The target is a Rieske domain-containing protein from Acinetobacter, possibly a single domain of it. The site combines strands with neighboring helices and loops, and offers hydrophobic, polar and charged side chains.

Target sequence: MIQQWIPILPSVLLEPKEVIQAFVQDIEVVIWRSEQGRVQIWENRCPHRSVRLSLGEVHGESLICAYHGWQFSADHGQCQRIPAQPTQRVPSTLCSTTYAVAEHDGMIWFGGHSHENQSLDMPQSSSYHHYAGSVHLQGDLTDIQQVLSAWGTQIAPWQWQLTQADLDAMLWLTPIQQDQAMLHMMKHSSHSLADAFHRLQKIRDQIENKQEISYV

The binder is a nanobody, numbered sequentially rather than by an antibody scheme, and it begins without a reliable modeled pose.

Starting sequence: QVQLQESGGGLVQAGGSLRLSCAASGTSLKIFNEGWYRQAPGKERELVASIIFGWLTDYADSVKGRFTISRDNAKNTVYLQMNSLKPEDTAVYYCAVSTNFNGNLESGYAYWGQGTQVTVSS

Computed backbone of the complex, before any changes:
Amino acid sequence: MIQQWIPILPSVLLEPKEVIQAFVQDIEVVIWRSEQGRVQIWENRCPHRSVRLSLGEVHGESLICAYHGWQFSADHGQCQRIPAQPTQRVPSTLCSTTYAVAEHDGMIWFGGHSHENQSLDMPQSSSYHHYAGSVHLQGDLTDIQQVLSAWGTQIAPWQWQLTQADLDAMLWLTPIQQDQAMLHMMKHSSHSLADAFHRLQKIRDQIENKQEISYV
Amino acid sequence: QVQLQESGGGLVQAGGSLRLSCAASGTSLKIFNEGWYRQAPGKERELVASIIFGWLTDYADSVKGRFTISRDNAKNTVYLQMNSLKPEDTAVYYCAVSTNFNGNLESGYAYWGQGTQVTVSS
Repeated sequence: MIQQWIPILPSVLLEPKEVIQAFVQDIEVVIWRSEQGRVQIWENRCPHRSVRLSLGEVHGESLICAYHGWQFSADHGQCQRIPAQPTQRVPSTLCSTTYAVAEHDGMIWFGGHSHENQSLDMPQSSSYHHYAGSVHLQGDLTDIQQVLSAWGTQIAPWQWQLTQADLDAMLWLTPIQQDQAMLHMMKHSSHSLADAFHRLQKIRDQIENKQEISYV
Repeated sequence: QVQLQESGGGLVQAGGSLRLSCAASGTSLKIFNEGWYRQAPGKERELVASIIFGWLTDYADSVKGRFTISRDNAKNTVYLQMNSLKPEDTAVYYCAVSTNFNGNLESGYAYWGQGTQVTVSS
């Protein structure tokens, strides 16, 4: 079964050498950017003792585990160094679990296992360049999508273009866990950040107060 | 390791104001979710206010309109401005932060401060 590309993190939130813990489809991931700007999404577990890799730090093109300094390369997550055993060869099978990742149009995308997602159907480039905020959503995913479709036109599985005349913006939906999601907004540069964020909060409130969708 | 230093607690008369501060140190990790909890003697710890991404604020009903949470990104510090204080606001106040981008403070990934006492006398 082919995994859909899922938007997970606005690109502006991840600078070179930064490491972020996140969730997508019940998977705990570490998202990190190398010094050269390469983005990685891995399972947030060090193969050694299951320490969270998000507690580590970026050195060059590698992520260093906080526990014993094991070094994992952006090249397929392979362990390249075990400081306590510097003279021993590292087994080629000792790897962090890596996921397919793409960076497109100001968003970082999660693609699951890499060979399952070899054909990408990414949205075309857009004029939505300014990050306007994100909100956490509590609710059933189907109900969330129905509310989003009342606010805008769904243009891809996880994207809606707002259709209201006073705000030209795009929404991205990240499924996190059962009954939890994250909603991201990018706006056109001509719009107020405060107005855009207020709109994002109104959408969240409508989703979370499902019983009373009687006012705009 | 993330370390949180709370300050600004103390004794104040009803109707007065206090400002709590929570400074994070010991890590370069981004902090996405920050909040203040309080615990009165014999009661469970409760959320007072939270701020996500420096934007989305949420408040307990008992403090809405009286308390304001804010963040100074340059100082990596979160504040709780407490106005119109009441005796029932008396508690130990705890700062909590999370580096989990899309989780909440209740997900178990939060770091906690040692707490600061706030006492409101009638």

All structures and effects on binding are computed, and none has been tested experimentally. Each variant is compared with the parent sequence, the best design up to that point.

## Variant 1: positions 101 and 103

Changing phenylalanine 101 to tryptophan and glycine 103 to alanine, both in CDR3, is predicted to be very helpful. A defined pose appears. Trp101 lies against target Leu9, Pro10, Leu13, Ala22, Ser134 and Met182 and hydrogen-bonds to the Ile8 backbone, which phenylalanine's ring cannot do. Ala103 rests on target Phe23. The pair enters the parent sequence.

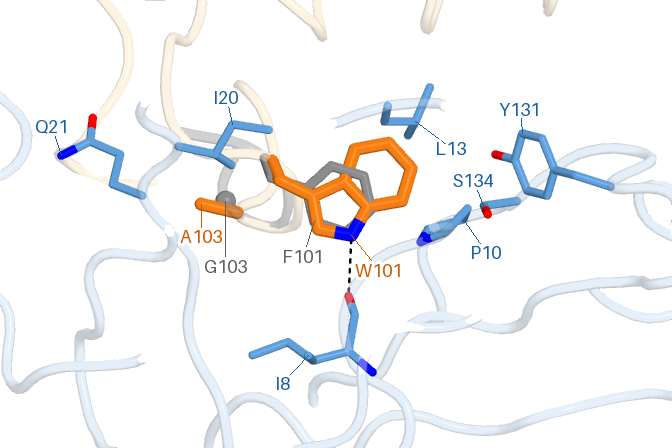
Phenylalanine 101 to tryptophan and glycine 103 to alanine near target Ile8, Pro10 and Leu13, with old side chains gray, new ones orange and target residues blue. Each close-up shows one of several predicted models, with close polar atoms joined by dashes; the text goes by what most predictions agree on, which may be fewer bonds.

## Variant 2: positions 30, 103 and 109

Together, lysine 30 to tryptophan, alanine 103 to threonine and tyrosine 109 to tryptophan are predicted to be very harmful. The nanobody docks differently. Position 30 in CDR1 trades its salt bridge with target Glu18 for a patch around Val135 and Phe197, while both CDR3 positions lose their hold on target Phe23.

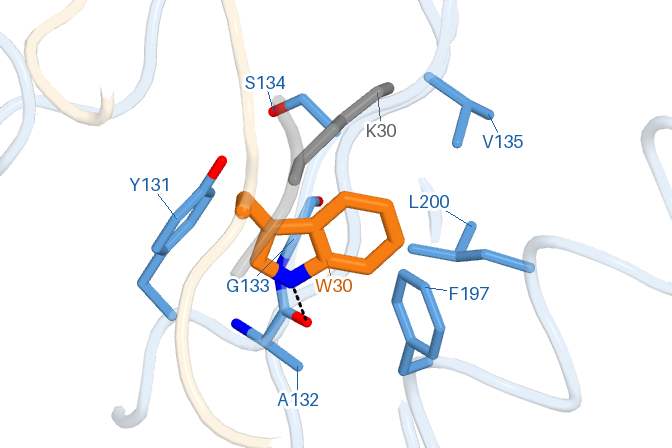
Lysine 30 to tryptophan near target Val135, Phe197 and Leu200, with the old binder laid onto the new pose.

## Variant 3: positions 56, 58 and 110

Leucine 56 to asparagine, aspartate 58 to asparagine and alanine 110 to aspartate are predicted to do considerable harm. In CDR2, Asn56 still touches target Phe197, but neutral Asn58 gives up a salt bridge to target Arg204, one plausible cost. Position 110 has no lasting contact in either form.

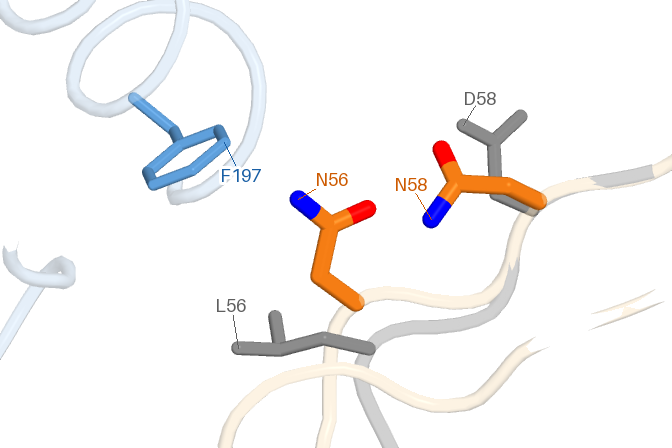
Leucine 56 and aspartate 58 to asparagine, with target Phe197 and the old binder laid onto the new pose.

## Variant 4: positions 29, 30 and 32

Replacing leucine 29 with methionine, lysine 30 with leucine and phenylalanine 32 with serine is predicted to be very harmful. No dependable pose remains. The likely problem is that CDR1 loses both the charge facing target Glu18 and the ring covering target Leu13 and Ile20.

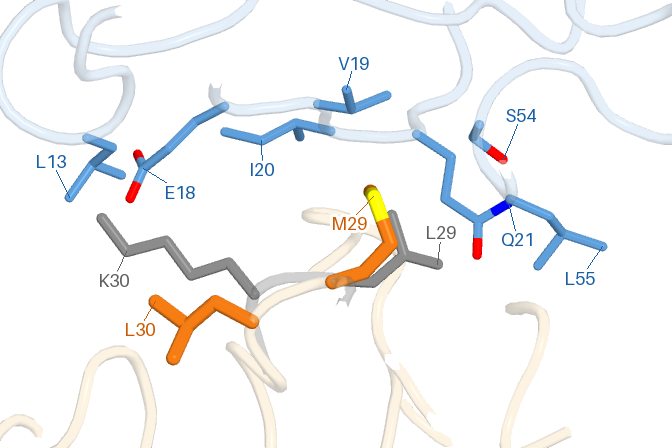
Lysine 30 to leucine and leucine 29 to methionine near target Glu18 and Val19, with the variant laid onto the parent's pose.

## Variant 5: positions 29, 102 and 109

With leucine 29 to tryptophan, asparagine 102 to arginine and tyrosine 109 to histidine, the prediction is strongly harmful. The pose becomes uncertain. The parent's Asn102 fits among target Ala22, Phe23, Ile176 and Met182, where a long, charged arginine may be hard to accommodate, though the other replacements could also contribute.

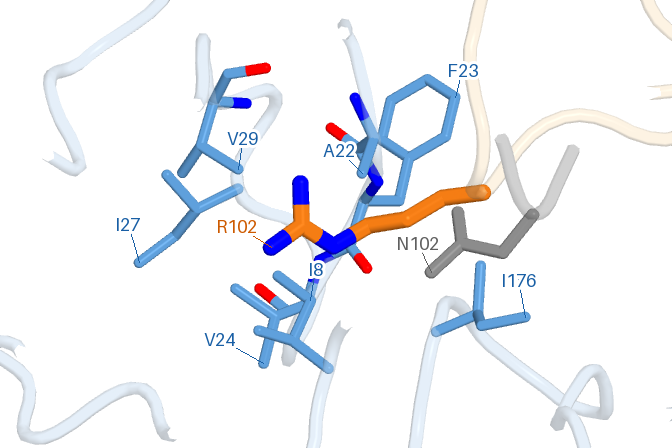
Asparagine 102 to arginine near target Ala22, Phe23 and Ile176, with the variant laid onto the parent's pose.

## Variant 6: positions 34 and 55

Glutamate 34 to methionine with tryptophan 55 to glycine is predicted to be harmful. Removing the CDR2 ring ends its contact with target Leu193, and the binder's Trp101 loses its bond to target Ile8. Neither residue at position 34 engages the target steadily.

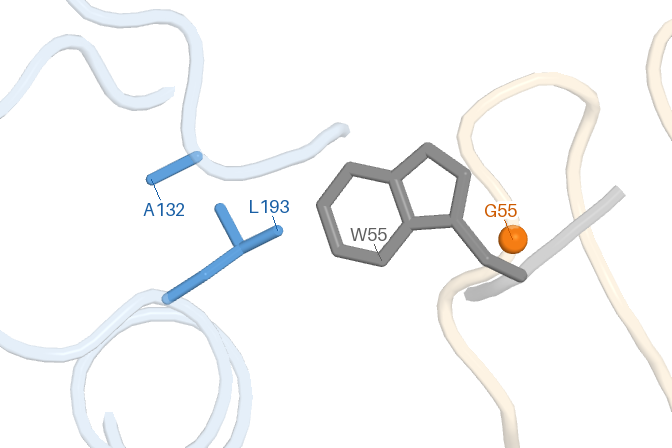
Tryptophan 55 to glycine near target Ala132 and Leu193.

## Variant 7: positions 29, 55 and 100

Leucine 29 to lysine, tryptophan 55 to glycine and asparagine 100 to serine are predicted to be helpful. Where leucine leaned on target Val19, Lys29 hydrogen-bonds to the backbone of target Ser54 and Gly56. Ser100 touches fewer residues than asparagine but bonds to the target's Gln21 backbone. These polar links may outweigh the missing ring at 55, and all three replacements are carried forward.

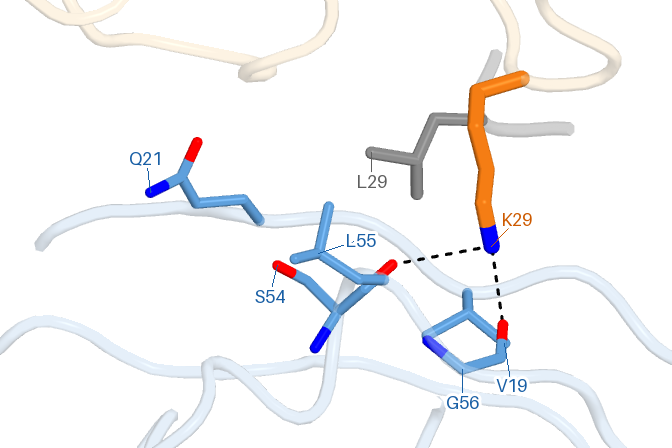
Leucine 29 to lysine beside target Val19, Ser54 and Gly56.

## Variant 8: positions 55 and 102

Glycine 55 to arginine plus asparagine 102 to tyrosine is predicted to be very harmful. Arg55 only grazes target Leu193. Tyr102 adds packing with target Phe23 and His136, but the pose shifts and the binder's Leu56 leaves target Val135 and Gln201. Extra bulk may gain local contact at the expense of overall fit.

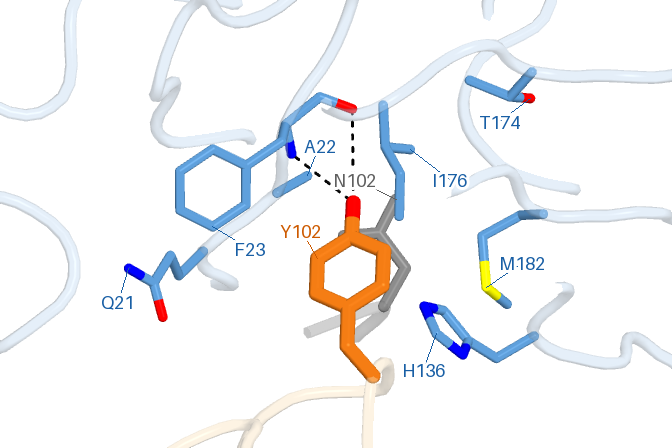
Asparagine 102 to tyrosine among target Phe23, His136, Ile176 and Met182.

## Variant 9: positions 52 and 56

Isoleucine 52 to threonine and leucine 56 to asparagine are predicted to be harmless, with no clear gain. Position 52 is marginal either way. Asn56 keeps leucine's contact with target Val135 and Phe197 and adds hydrogen bonds to Gln201 and the Ser134 backbone. Bonds lost at binder Lys30 and Ser100 may offset this, and the parent sequence stands.

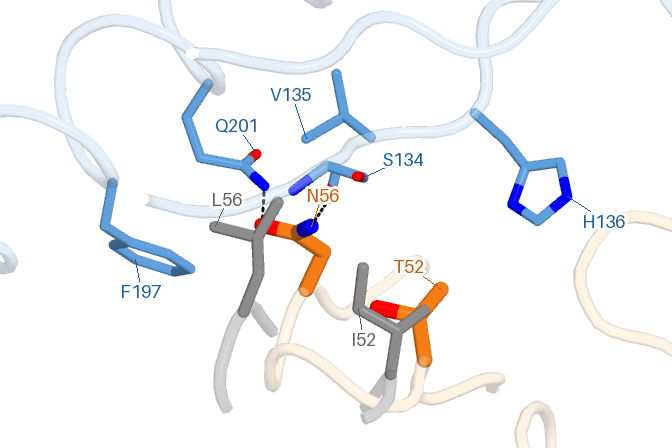
Leucine 56 to asparagine and isoleucine 52 to threonine near target Ser134, Val135 and Gln201.

## Variant 10: positions 53, 58 and 106

Phenylalanine 53 to tryptophan, aspartate 58 to asparagine and glutamate 106 to arginine are predicted to be neutral. Either ring at 53 covers target Leu13, and position 106 has no steady partner. Asn58 settles against target Arg204, which aspartate only brushes in this parent, so there is no salt bridge to lose. None is retained.

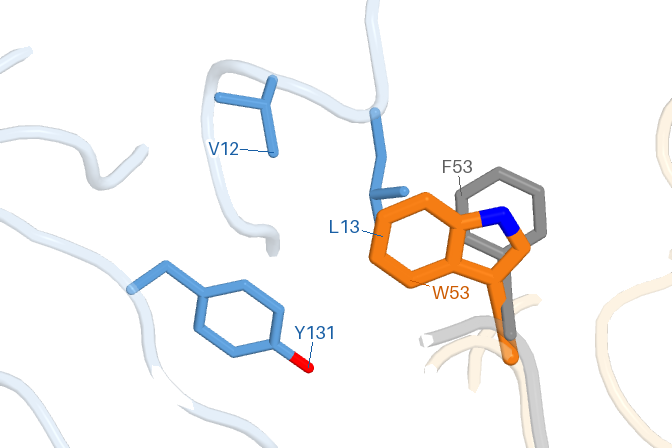
Phenylalanine 53 to tryptophan beside target Val12 and Leu13.

## Variant 11: positions 34, 53, 56 and 58

Combining glutamate 34 to methionine, phenylalanine 53 to tryptophan, leucine 56 to asparagine and aspartate 58 to asparagine is predicted to be helpful. Trp53 stays on target Leu13, Asn56 adds a bond to the target's Ser134 backbone, and Asn58 meets target Arg204. Met34 has no steady contact. Elsewhere, binder Lys30 gains a salt bridge to target Glu15, and binder Thr57 bonds to target Gln201.

All four join the parent sequence. Each has appeared before in a variant that brought no gain, so the benefit seems to depend on context.

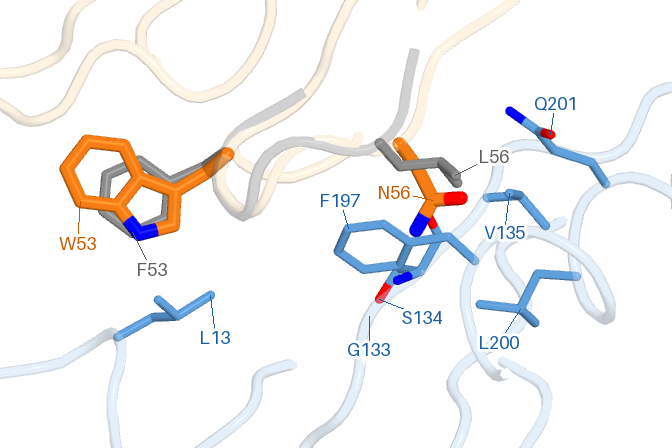
Leucine 56 to asparagine and phenylalanine 53 to tryptophan near target Leu13, Ser134 and Phe197.

## Variant 12: positions 30 and 52

Lysine 30 to histidine alongside isoleucine 52 to threonine is predicted to be harmful. Shorter and mostly uncharged, histidine loses the salt bridges to target Glu15 and Glu18, while Thr52 withdraws from target Ser134. Since Thr52 was tolerated in variant 9, the lost charge is the likelier cause.

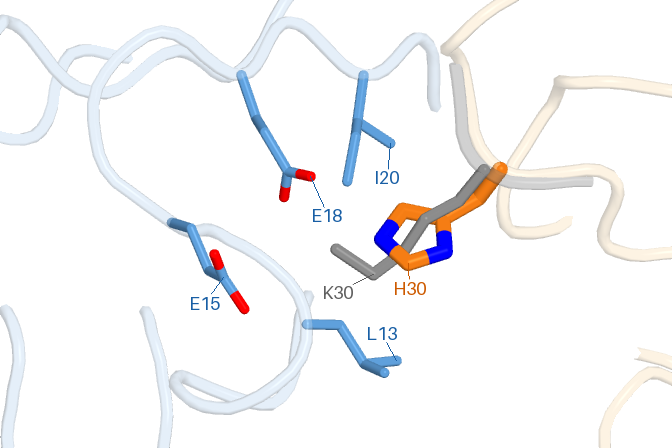
Lysine 30 to histidine near target Glu15 and Glu18.

## Variant 13: positions 29, 56, 101 and 103

Reverting lysine 29 to leucine, asparagine 56 to leucine, tryptophan 101 to phenylalanine and alanine 103 to glycine is predicted to be very harmful. The side chains at 29, 56 and 101 can no longer bond to the target backbone. Phe101 also covers less surface, and Gly103 scarcely reaches target Phe23. Hydrophobic contact alone seems a poor substitute.

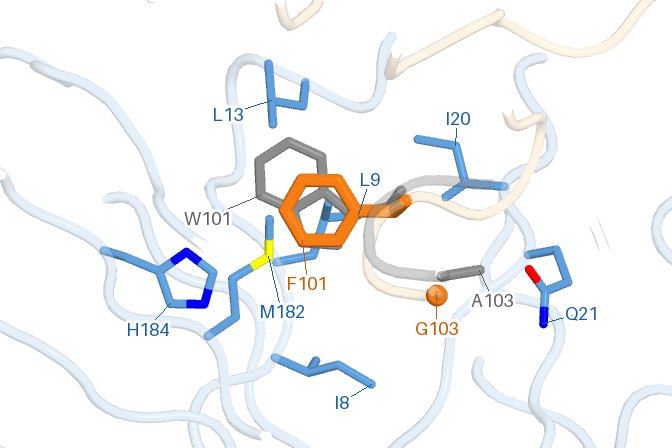
Tryptophan 101 to phenylalanine and alanine 103 to glycine near target Ile8, Leu13 and Met182.

## Variant 14: positions 32 and 102

For phenylalanine 32 to tyrosine and asparagine 102 to leucine, the predicted harm is large. Tyr32 swaps packing on target Leu13 for a bond to its backbone. Leu102, similar in size to asparagine but nonpolar, loses the bond to the target's Phe23 backbone and the fit against Ala22 and Ile176.

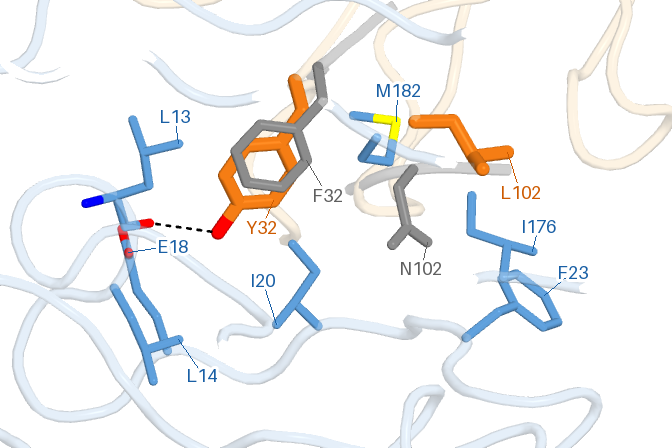
Asparagine 102 to leucine and phenylalanine 32 to tyrosine near target Leu13, Phe23 and Ile176.

## Variant 15: positions 32, 56, 58 and 101

Phenylalanine 32 to valine, asparagine 56 to serine, asparagine 58 to leucine and tryptophan 101 to glutamate are predicted to be very harmful. The model finds no convincing pose. Putting a negative charge into tryptophan's largely hydrophobic seat is a natural suspect, although all three loops change at once.

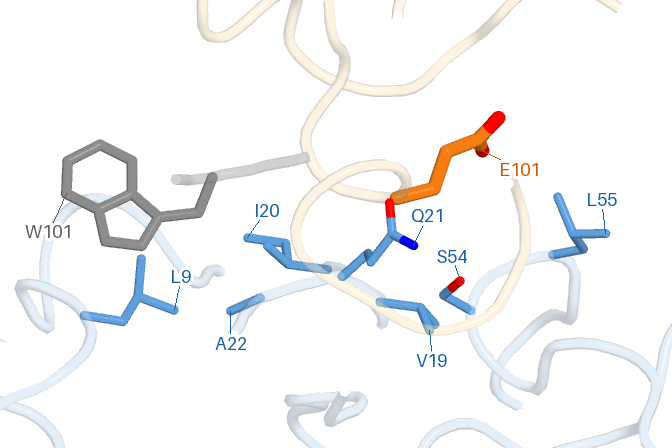
Tryptophan 101 to glutamate near target Leu9, Ile20 and Ala22, with the variant laid onto the parent's pose.

## Variant 16: positions 52, 56, 102 and 103

Isoleucine 52 to leucine, asparagine 56 to isoleucine, asparagine 102 to glutamine and alanine 103 to valine are predicted to be strongly harmful. Leu52 still touches target Ser134, but Ile56 and Gln102 lose the bonds to the backbone of target Ser134 and Phe23. Val103 moves from target Phe23 to His136 and Met182. Glutamine keeps the amide, so reach may matter as much as polarity at 102.

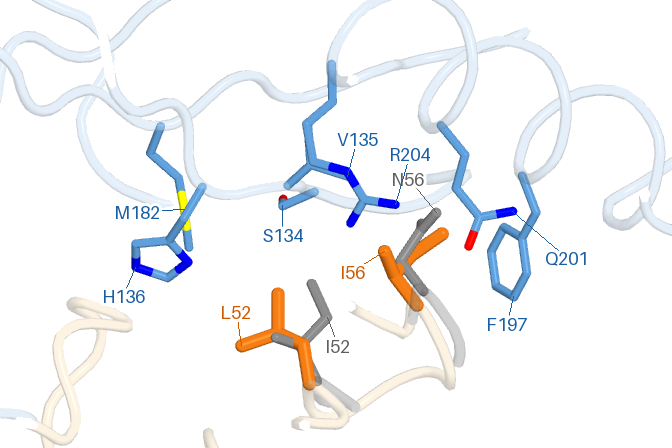
Asparagine 56 to isoleucine and isoleucine 52 to leucine near target Ser134, Val135 and Phe197.

## What this target wants

The best design is variant 11, predicted to bind far better than the start and with a confidently modeled interface.

Final sequence: QVQLQESGGGLVQAGGSLRLSCAASGTSKKIFNMGWYRQAPGKERELVASIIWGGNTNYADSVKGRFTISRDNAKNTVYLQMNSLKPEDTAVYYCAVSTSWNANLESGYAYWGQGTQVTVSS

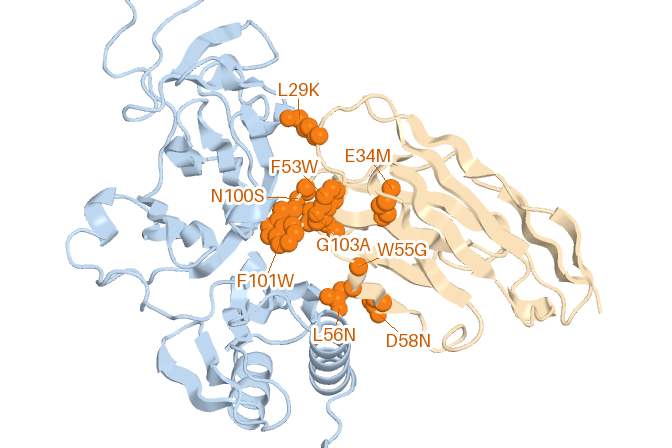
The final complex, with the target pale blue, the binder pale orange and side chains that differ from the start as orange spheres.

The predictions favor a CDR3 centered on Trp101, whose ring covers the patch around target Leu13 and Met182 while bonding to the Ile8 backbone. Around it they favor compact binder residues, Ser100, Asn102 and Ala103, along target Gln21 to Phe23, with Tyr109 against target Phe23 and Arg52.

In CDR1, they favor lysines at 29 and 30, for the target's exposed backbone and its Glu15 and Glu18, and Phe32 over target Leu13 and Ile20. In CDR2, they favor an aromatic ring at 53 and polar residues at 56 to 58, facing target Ser134, Gln201 and Arg204.

Changes to avoid are removing the charge at 30, replacing Trp101, Asn102 or Phe32, and enlarging position 103. Because every variant carries several replacements, these preferences are inferred from combinations.